Designing a Minibinder for a Bacillota Ferredoxin Domain

How do you cover a greasy patch that has acids along its edge? That is the problem posed by our target, a (2Fe-2S) ferredoxin domain-containing protein from Bacillota, whose helices display leucines and methionines beside glutamates and an aspartate. Burying hydrocarbon is generally favorable, while taking water away from a charge has a cost.

The target sequence: MKIAICTGSKCTFYGSSHIIESLEDLQESMQTMEGIRDDFVLEIELLPCEGHCKGDEKVAPLVYVDGEAVPMATGPMIMERVLNEAMRID

The starting minibinder, 88 residues long: NNGLSLEERVRRAKEAIEEMMEEQGEIKAKKFKKVKDKEEKARKIERAIVVMRLIAIVMAKKFGVDVEEIEDFIDDELEKVKEKLRNN

In silico complex, binder last:
Amino acid sequence: MKIAICTGSKCTFYGSSHIIESLEDLQESMQTMEGIRDDFVLEIELLPCEGHCKGDEKVAPLVYVDGEAVPMATGPMIMERVLNEAMRID
Amino acid sequence: NNGLSLEERVRRAKEAIEEMMEEQGEIKAKKFKKVKDKEEKARKIERAIVVMRLIAIVMAKKFGVDVEEIEDFIDDELEKVKEKLRNN
């Protein structure tokens, strides 16, 4: 699972660093949890700003979950996406 | 889920959440005991509580339990963990 986080100045100002910290804390907790898939891998990628939030506050902070754009992202929102995949029963 | 009544799903979710919080609380207690700075320790505790709350919510969902059915229980258990970590 790949989480790409925009690190442009507007996204950073609106809290992308808190999202990064939240995901790092979650990843650490998942290492000691039961019910996490053995084959689950979390990849966190930091992206330069590509201008998607230019002139529209409703986009920042921008996060991509396996390539799907998630505007106005929050730590809890992204962590829930990660946990749903990490604990998926197939 | 699996044809269980709502009451039984809630009971099982509560049991799983309590076990998760007990285990995570012990791990975090050992880890945060090394943190000397009082303000840094408080920040780490608050982040851990936010993470555990979300884990509990996702666990409840896996049992087919709506957040509204169980959030008071989750928040009560998190307060116990928070106090344990603060007094560590």
């Amino acid at each position: 699972m790949k989480i790409a986080i925009c690190t442009g100045s507007k996204c950073t100002f609106y809290g992308s660093s808190h999202i990064i910290e939240s995901l790092e804390d979650l990843q650490e907790s998942m290492q000691t949890m039961e019910g996490i898939r053995d084959d689950f891998v979390l990849e966190i990628e930091l992206l330069p700003c590509e201008g998607h939030c230019k002139g529209d506050e409703k986009v920042a902070p921008l996060v991509y979950v396996d390539g799907e754009a998630v505007p106005m992202a929050t730590g809890p929102m992204i962590m829930e996406r990660v946990l749903n995949e990490a604990m998926r029963i197939d | 889920n699996n044809g269980l009544s709502l009451e039984e799903r809630v009971r099982r979710a509560k049991e799983a959440i309590e076990e998760m919080m007990e285990e995570q609380g012990e791990i975090k207690a050992k880890k945060f005991k090394k943190v000397k700075d009082k303000e840094e320790k408080a920040r780490k505790i608050e982040r851990a509580i936010v993470v555990m709350r979300l884990i509990a919510i996702v666990m409840a969902k896996k049992f087919g339990v709506d957040v509204e059915e169980i959030e008071d229980f989750i928040d009560d258990e998190l307060e116990k963990v928070k106090e344990k970590l603060r007094n560590n």

All structures and binding effects here are computed, not measured.

At the start, the binder's second helix lays Val51, Leu54, Ile55 and Val58 across a patch formed by target Leu26, Met33, Pro76, Met79 and Leu83. Its first helix meets target Glu28, Ser29 and Thr32. Each variant is made from, and compared with, the best design so far, called the baseline. Edits always refer to the binder.

1. Is the E77K variant predicted to bind more poorly than the baseline, as a colleague thinks? Result: No, it is predicted to bind more strongly. Position 77 lies on the binder's third helix, and neither glutamate nor lysine keeps a contact with the target, so contacts do not explain the gain. A more positive binder may simply suit this acidic target. E77K is carried forward.

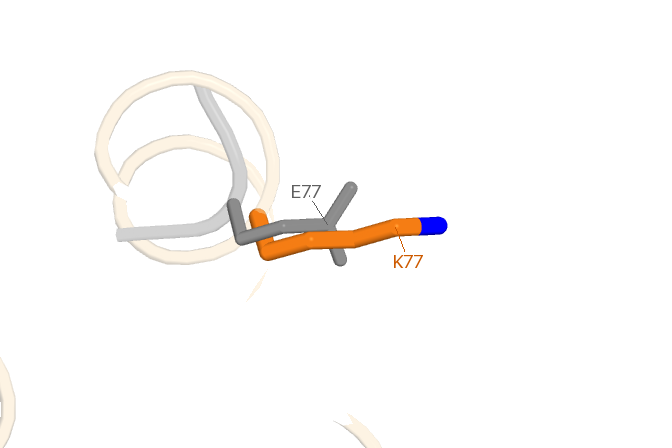
E77K has no target residue near enough to draw; close-ups show old side chains in gray, new ones in orange and target residues in blue. Here and below, any dashes link polar atoms that lie close in one sampled model; the description keeps to bonds found in a majority of the models.

2. Before we order R47Y with K62L, does it look better or worse than the baseline? Result: Far worse; predicted binding drops sharply. On the baseline's second helix, Arg47 forms salt bridges with target Glu21 and Asp25, and Lys62 rests against target Met87. The variant cannot be placed reliably on the target, so there are no new contacts to read, and neither edit can be blamed alone.

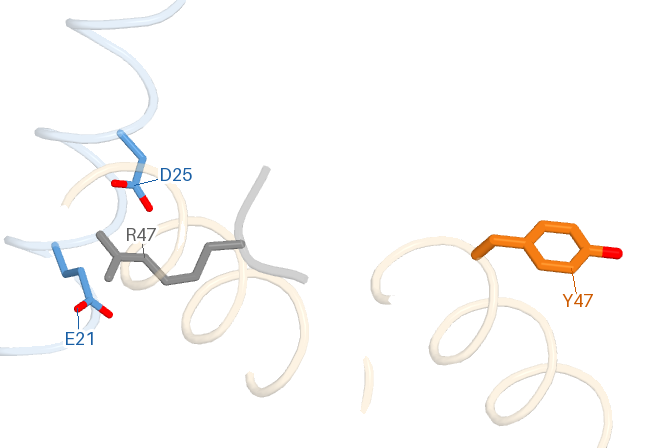
R47Y, laid onto the earlier design's pose, with target Glu21 and Asp25.

3. Should we prioritize R47H with I55V? Result: No, modelled binding falls a long way. Binder His47 lies against target Ser22 and Asp25, without arginine's salt bridges. Binder Val55 keeps target Met33 and Leu83 but trades Leu26 for Met87. Elsewhere, binder Gln24 gains target Met33, and binder Val58 loses target Leu83. A shorter side chain may loosen the hydrophobic center, but the two edits' effects are entangled.

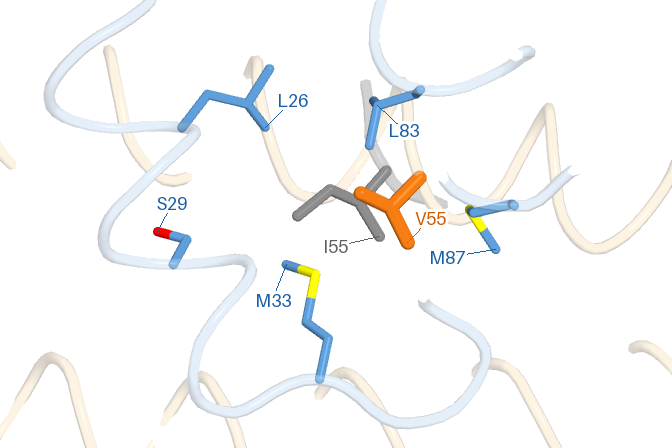
I55V with target Leu26, Ser29, Met33, Leu83 and Met87.

4. Is a colleague right that R47I weakens predicted binding? Result: No, it strengthens it. Binder Ile47 gives up the salt bridges to target Glu21 and Asp25 but still nestles against both residues. Binder Lys28 now pairs with that aspartate, and binder Val51 gains target Ser22. A compact hydrocarbon may fit this edge better while the lysine takes over some charge pairing. R47I joins the baseline.

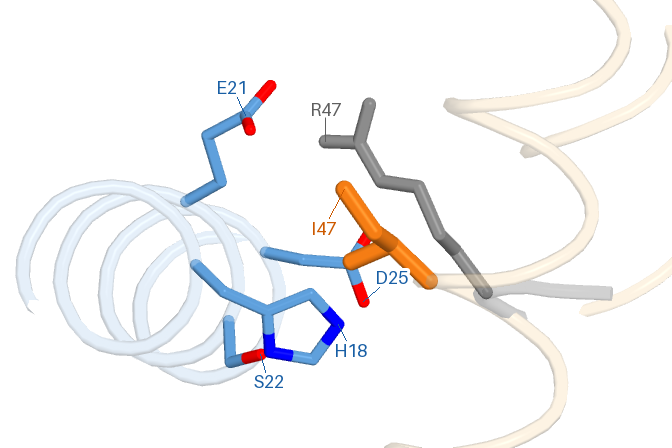
R47I with target His18, Glu21, Ser22 and Asp25.

5. If we order E23K, should we expect better or worse binding? Result: Neither; the prediction is about the same. On the binder's first helix, Glu23 only grazes target Thr32, whereas Lys23 donates a hydrogen bond to its backbone. Such a bond may do little more than replace one to water. The baseline keeps Glu23.

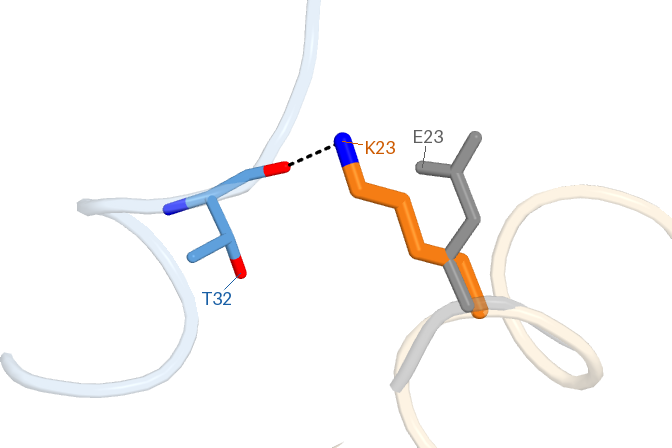
E23K with target Thr32.

6. Does V50D with L54V deserve priority? Result: Yes, predicted binding rises. On the binder's second helix, Val50 only brushes target Met79, while Asp50 forms a hydrogen bond with target His18. Binder Val54 touches target Pro76, Met79 and Glu80, just as leucine does. The new polar partnership is a tempting explanation, but this variant does not separate the edits. Both are carried forward.

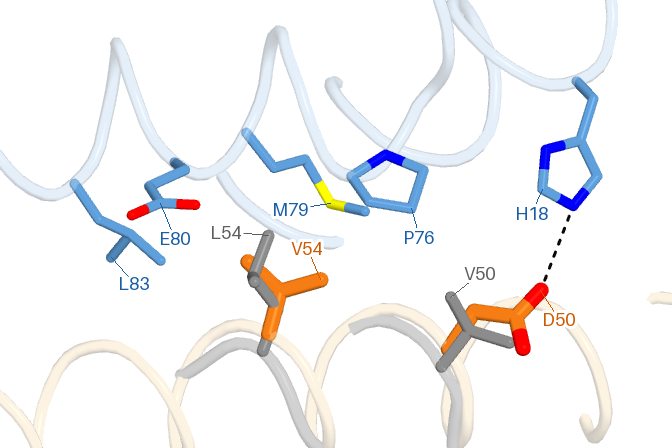
L54V and V50D with target His18, Pro76, Met79, Glu80 and Leu83.

7. Is it true, as a colleague thinks, that V51Y is predicted to bind more poorly? Result: Yes, the prediction agrees. Binder Val51 sits centrally among target Ser22, Asp25, Leu26 and Met79. Tyr51 keeps only Leu26 of these and reaches toward target Ser29 and Met33. Binder Gln24 loses its hydrogen bonds to target Ser29 and Thr32, and binder Glu23 approaches the like charge of target Glu34. The ring seems too bulky for this spot, shifting the interface despite some new packing elsewhere.

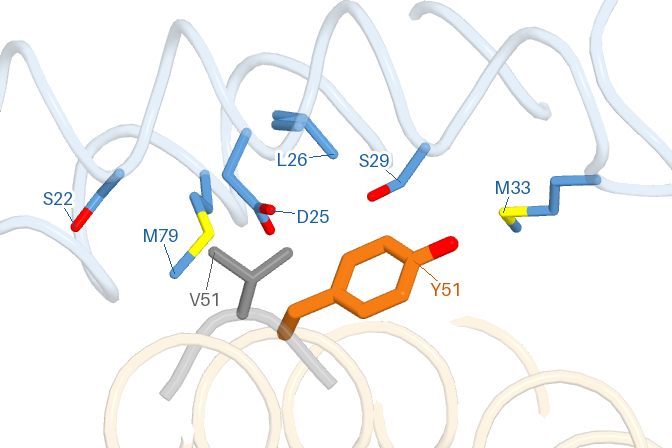
V51Y with target Ser22, Asp25, Leu26, Ser29, Met33 and Met79.

8. Would K61M be a better or worse variant to order? Result: Neither; computed binding is about level. Lys61, on the binder's second helix, forms a salt bridge with target Glu80. Methionine hardly reaches that glutamate, and binder Val54 loses touch with it too. The bridge apparently contributes little, as is common for charge pairs near water. The baseline stands.

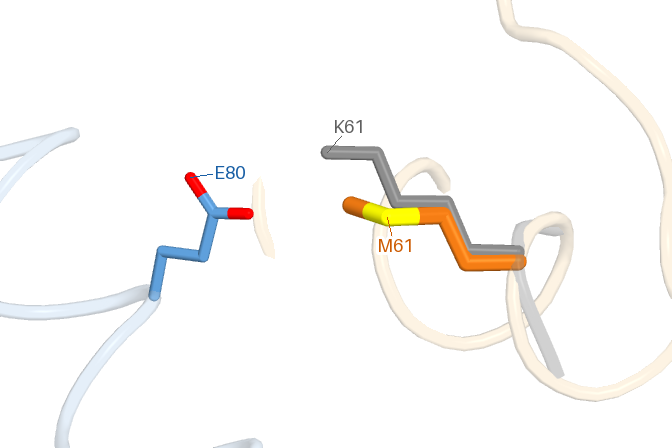
K61M with target Glu80.

9. Should V54M move up the queue? Result: There is no particular reason; predicted binding is essentially unchanged. Binder Met54 meets target Pro76, Met79 and Glu80, the same partners as valine. There seems to be room for a longer, flexible side chain but no reward for it, and Val54 stays.

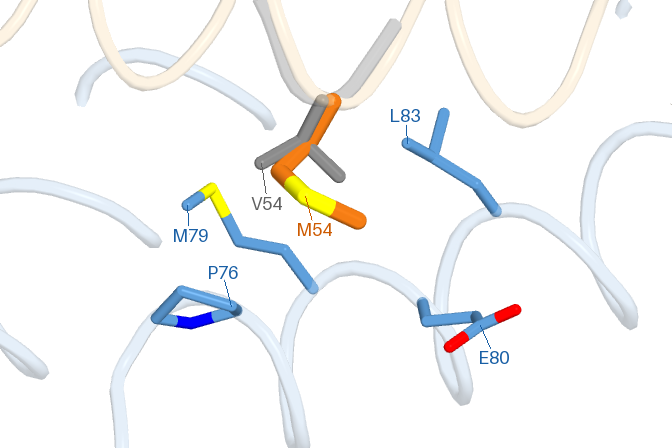
V54M with target Pro76, Met79, Glu80 and Leu83.

10. Would you agree with a colleague who expects K31H to bind more poorly? Result: No, modelled binding is comparable. Lys31, on the binder's first helix, lies along target Glu28 and forms a salt bridge with it. Histidine offers a hydrogen bond instead, which suggests that either kind of polar partner serves this acid. The edit is not kept.

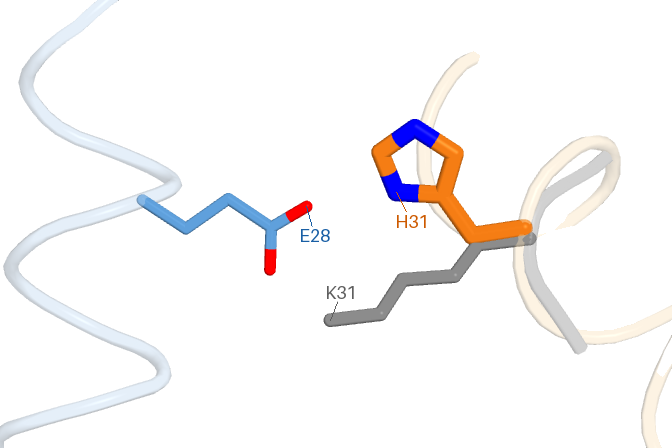
K31H with target Glu28.

11. We are weighing an order for I47H: is it better or worse than the baseline? Result: Worse; predicted binding drops. Binder Ile47 contacts target His18, Glu21 and Asp25. Histidine trades His18 for target Ser22 and hydrogen bonds to Asp25. Meanwhile, binder Lys28 loses its links to target Asp25 and Ser29, and binder Asp50 loses its bond to target His18. The new bond appears to come at the expense of the surrounding polar network.

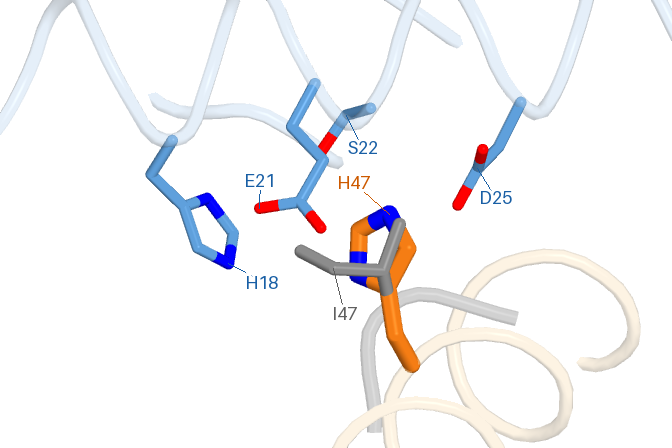
I47H with target His18, Glu21, Ser22 and Asp25.

12. Is D50L one to prioritize? Result: Not especially; computed binding holds steady. Binder Leu50 gives up aspartate's hydrogen bond to target His18 and leans on target Pro76 and Met79 instead. Hydrophobic contact plausibly makes up for the lost bond, giving this position two workable chemistries. The baseline retains Asp50.

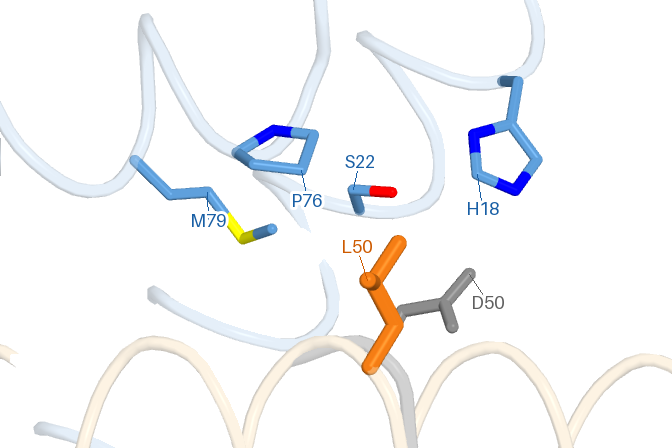
D50L with target His18, Ser22, Pro76 and Met79.

13. Does V54I lower predicted binding, as a colleague suspects? Result: No, the two designs are comparable. Binder Ile54 keeps valine's contacts with target Pro76 and Met79 but lets go of Glu80. Neither the extra carbon nor the missing contact seems to matter much, and the baseline is unchanged.

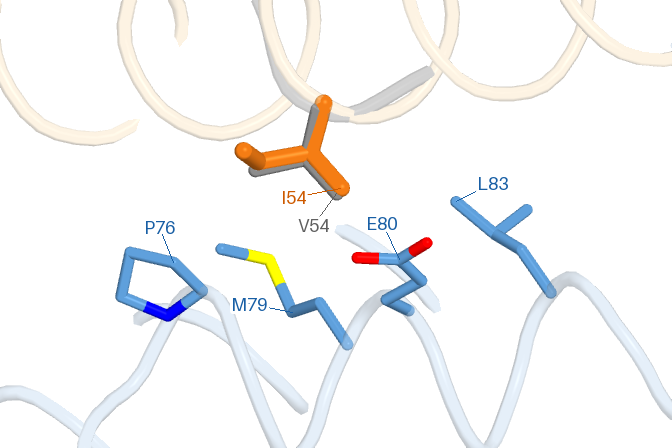
V54I with target Pro76, Met79, Glu80 and Leu83.

14. Would ordering Q24P with R43E get us a better or worse design? Result: Much worse; predicted binding falls steeply, and the binder adopts a different pose. Binder Gln24 hydrogen bonds to target Ser29 and Thr32, whereas Pro24 holds no lasting contact. On the second helix, binder Arg43 pairs with target Glu21, whereas Glu43 ends up against target Ile89. Proline may disrupt the first helix, and the reversed charge may repel the target's acids, but their shares cannot be separated.

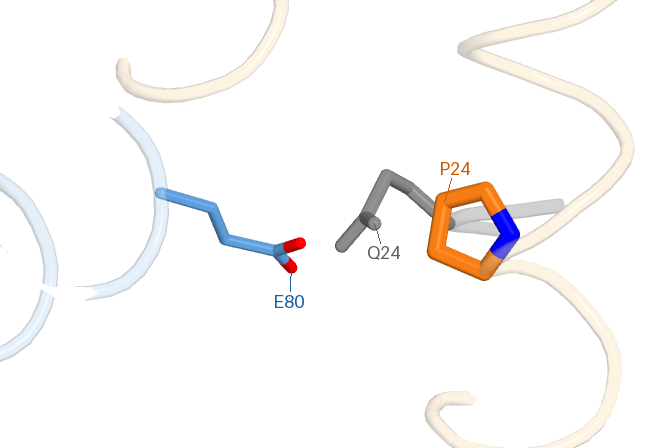
Q24P, with the old binder laid onto the variant's pose and target Glu80 drawn.

15. Should we put V54T with D76E ahead of other variants? Result: No particular reason to; modelled binding is about the same. Binder Thr54, similar in shape to valine but bearing a hydroxyl, keeps target Met79 and Glu80 and loses Pro76. Position 76 on the binder's third helix has no persistent target contact with either acid. Some polarity seems tolerable at 54, though neither edit is adopted.

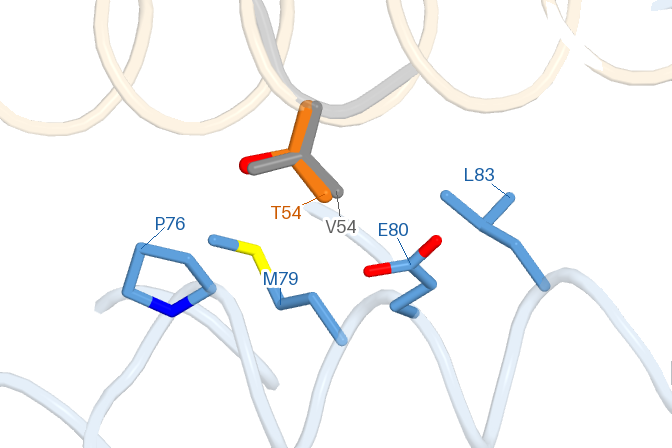
V54T with target Pro76, Met79, Glu80 and Leu83.

16. Is a colleague justified in expecting weaker binding from E23K with G25A? Result: No, predicted binding is similar. Binder Glu23 has no stable partner in this baseline, while Lys23 rests on target Thr32 and again bonds to its backbone. Nearby on the first helix, neither Gly25 nor Ala25 engages the target steadily. Alanine generally favors helices, but the pair brings no evident benefit and is left behind.

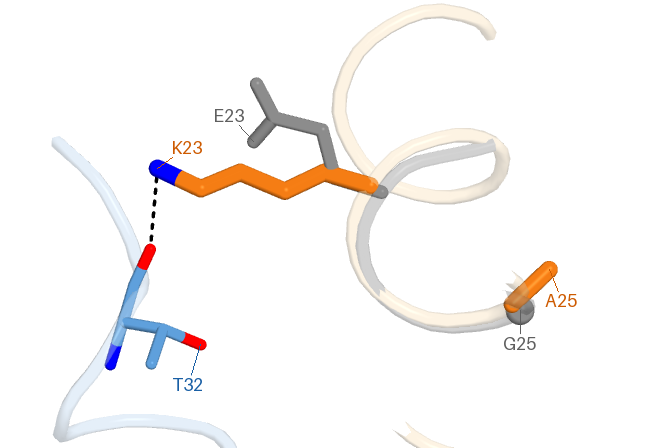
E23K and G25A with target Thr32.

17. As a candidate to order, is K62G better or worse than the baseline? Result: Neither; expected binding is about the same. Binder Lys62 only skims target Asn84 and Met87, and glycine makes no regular contact. This peripheral side chain looks dispensable, but removing it gains nothing, so the baseline stays.

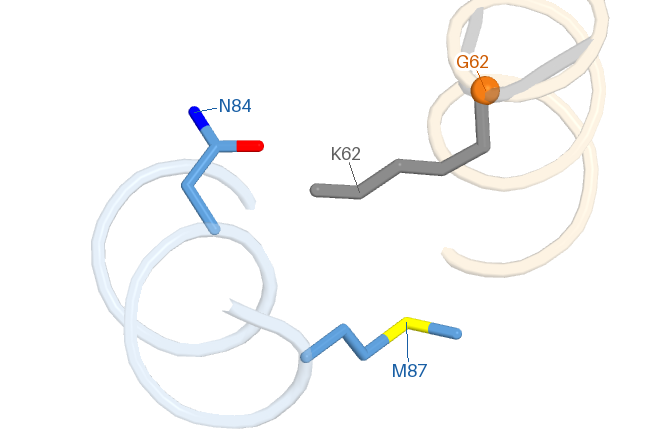
K62G with target Asn84 and Met87.

The best design overall is variant 6, which carries E77K, R47I, V50D and L54V. It is predicted to bind far better than the starting design, and its interface is modelled with confidence.

Its sequence: NNGLSLEERVRRAKEAIEEMMEEQGEIKAKKFKKVKDKEEKARKIEIAIDVMRVIAIVMAKKFGVDVEEIEDFIDDKLEKVKEKLRNN

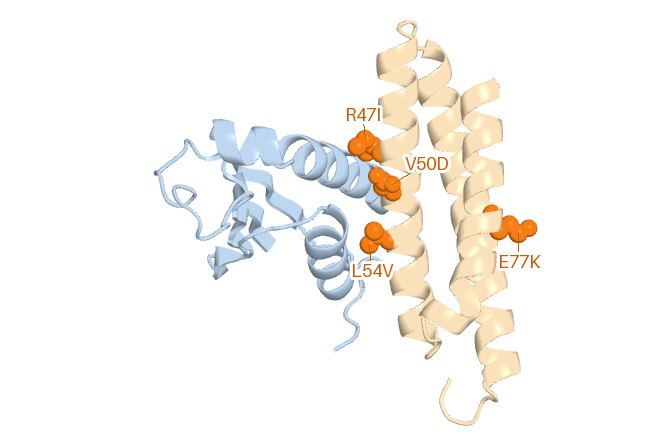
The final complex, with the target in pale blue, the binder in pale orange and side chains that differ from the start as orange spheres.

So what does this target want? The predictions favor an aliphatic center on the binder's second helix, with Val51, Ile55 and Val58 covering target Leu26, Met33, Met79 and Leu83. Beside it, at binder position 47, they prefer isoleucine to arginine or histidine, despite the neighboring acids. Around that center, the favored design pairs binder Gln24 with target Ser29 and Thr32, binder Lys28 with target Asp25, and binder Arg43 with target Glu21. Away from the interface, lysine is favored over glutamate at binder position 77.

Other binder positions look permissive: 50 takes aspartate or leucine, 54 takes valine, methionine, isoleucine or threonine, and single edits at 23, 31, 61 and 62 change little. The predictions argue against a bulky tyrosine at 51 and histidine at 47. They also strongly disfavor R47Y with K62L, R47H with I55V, and Q24P with R43E. Those edits come in pairs, so the lessons are tentative: be wary of shrinking the hydrophobic center, putting proline in a contact helix, or facing the target's acids with another acid.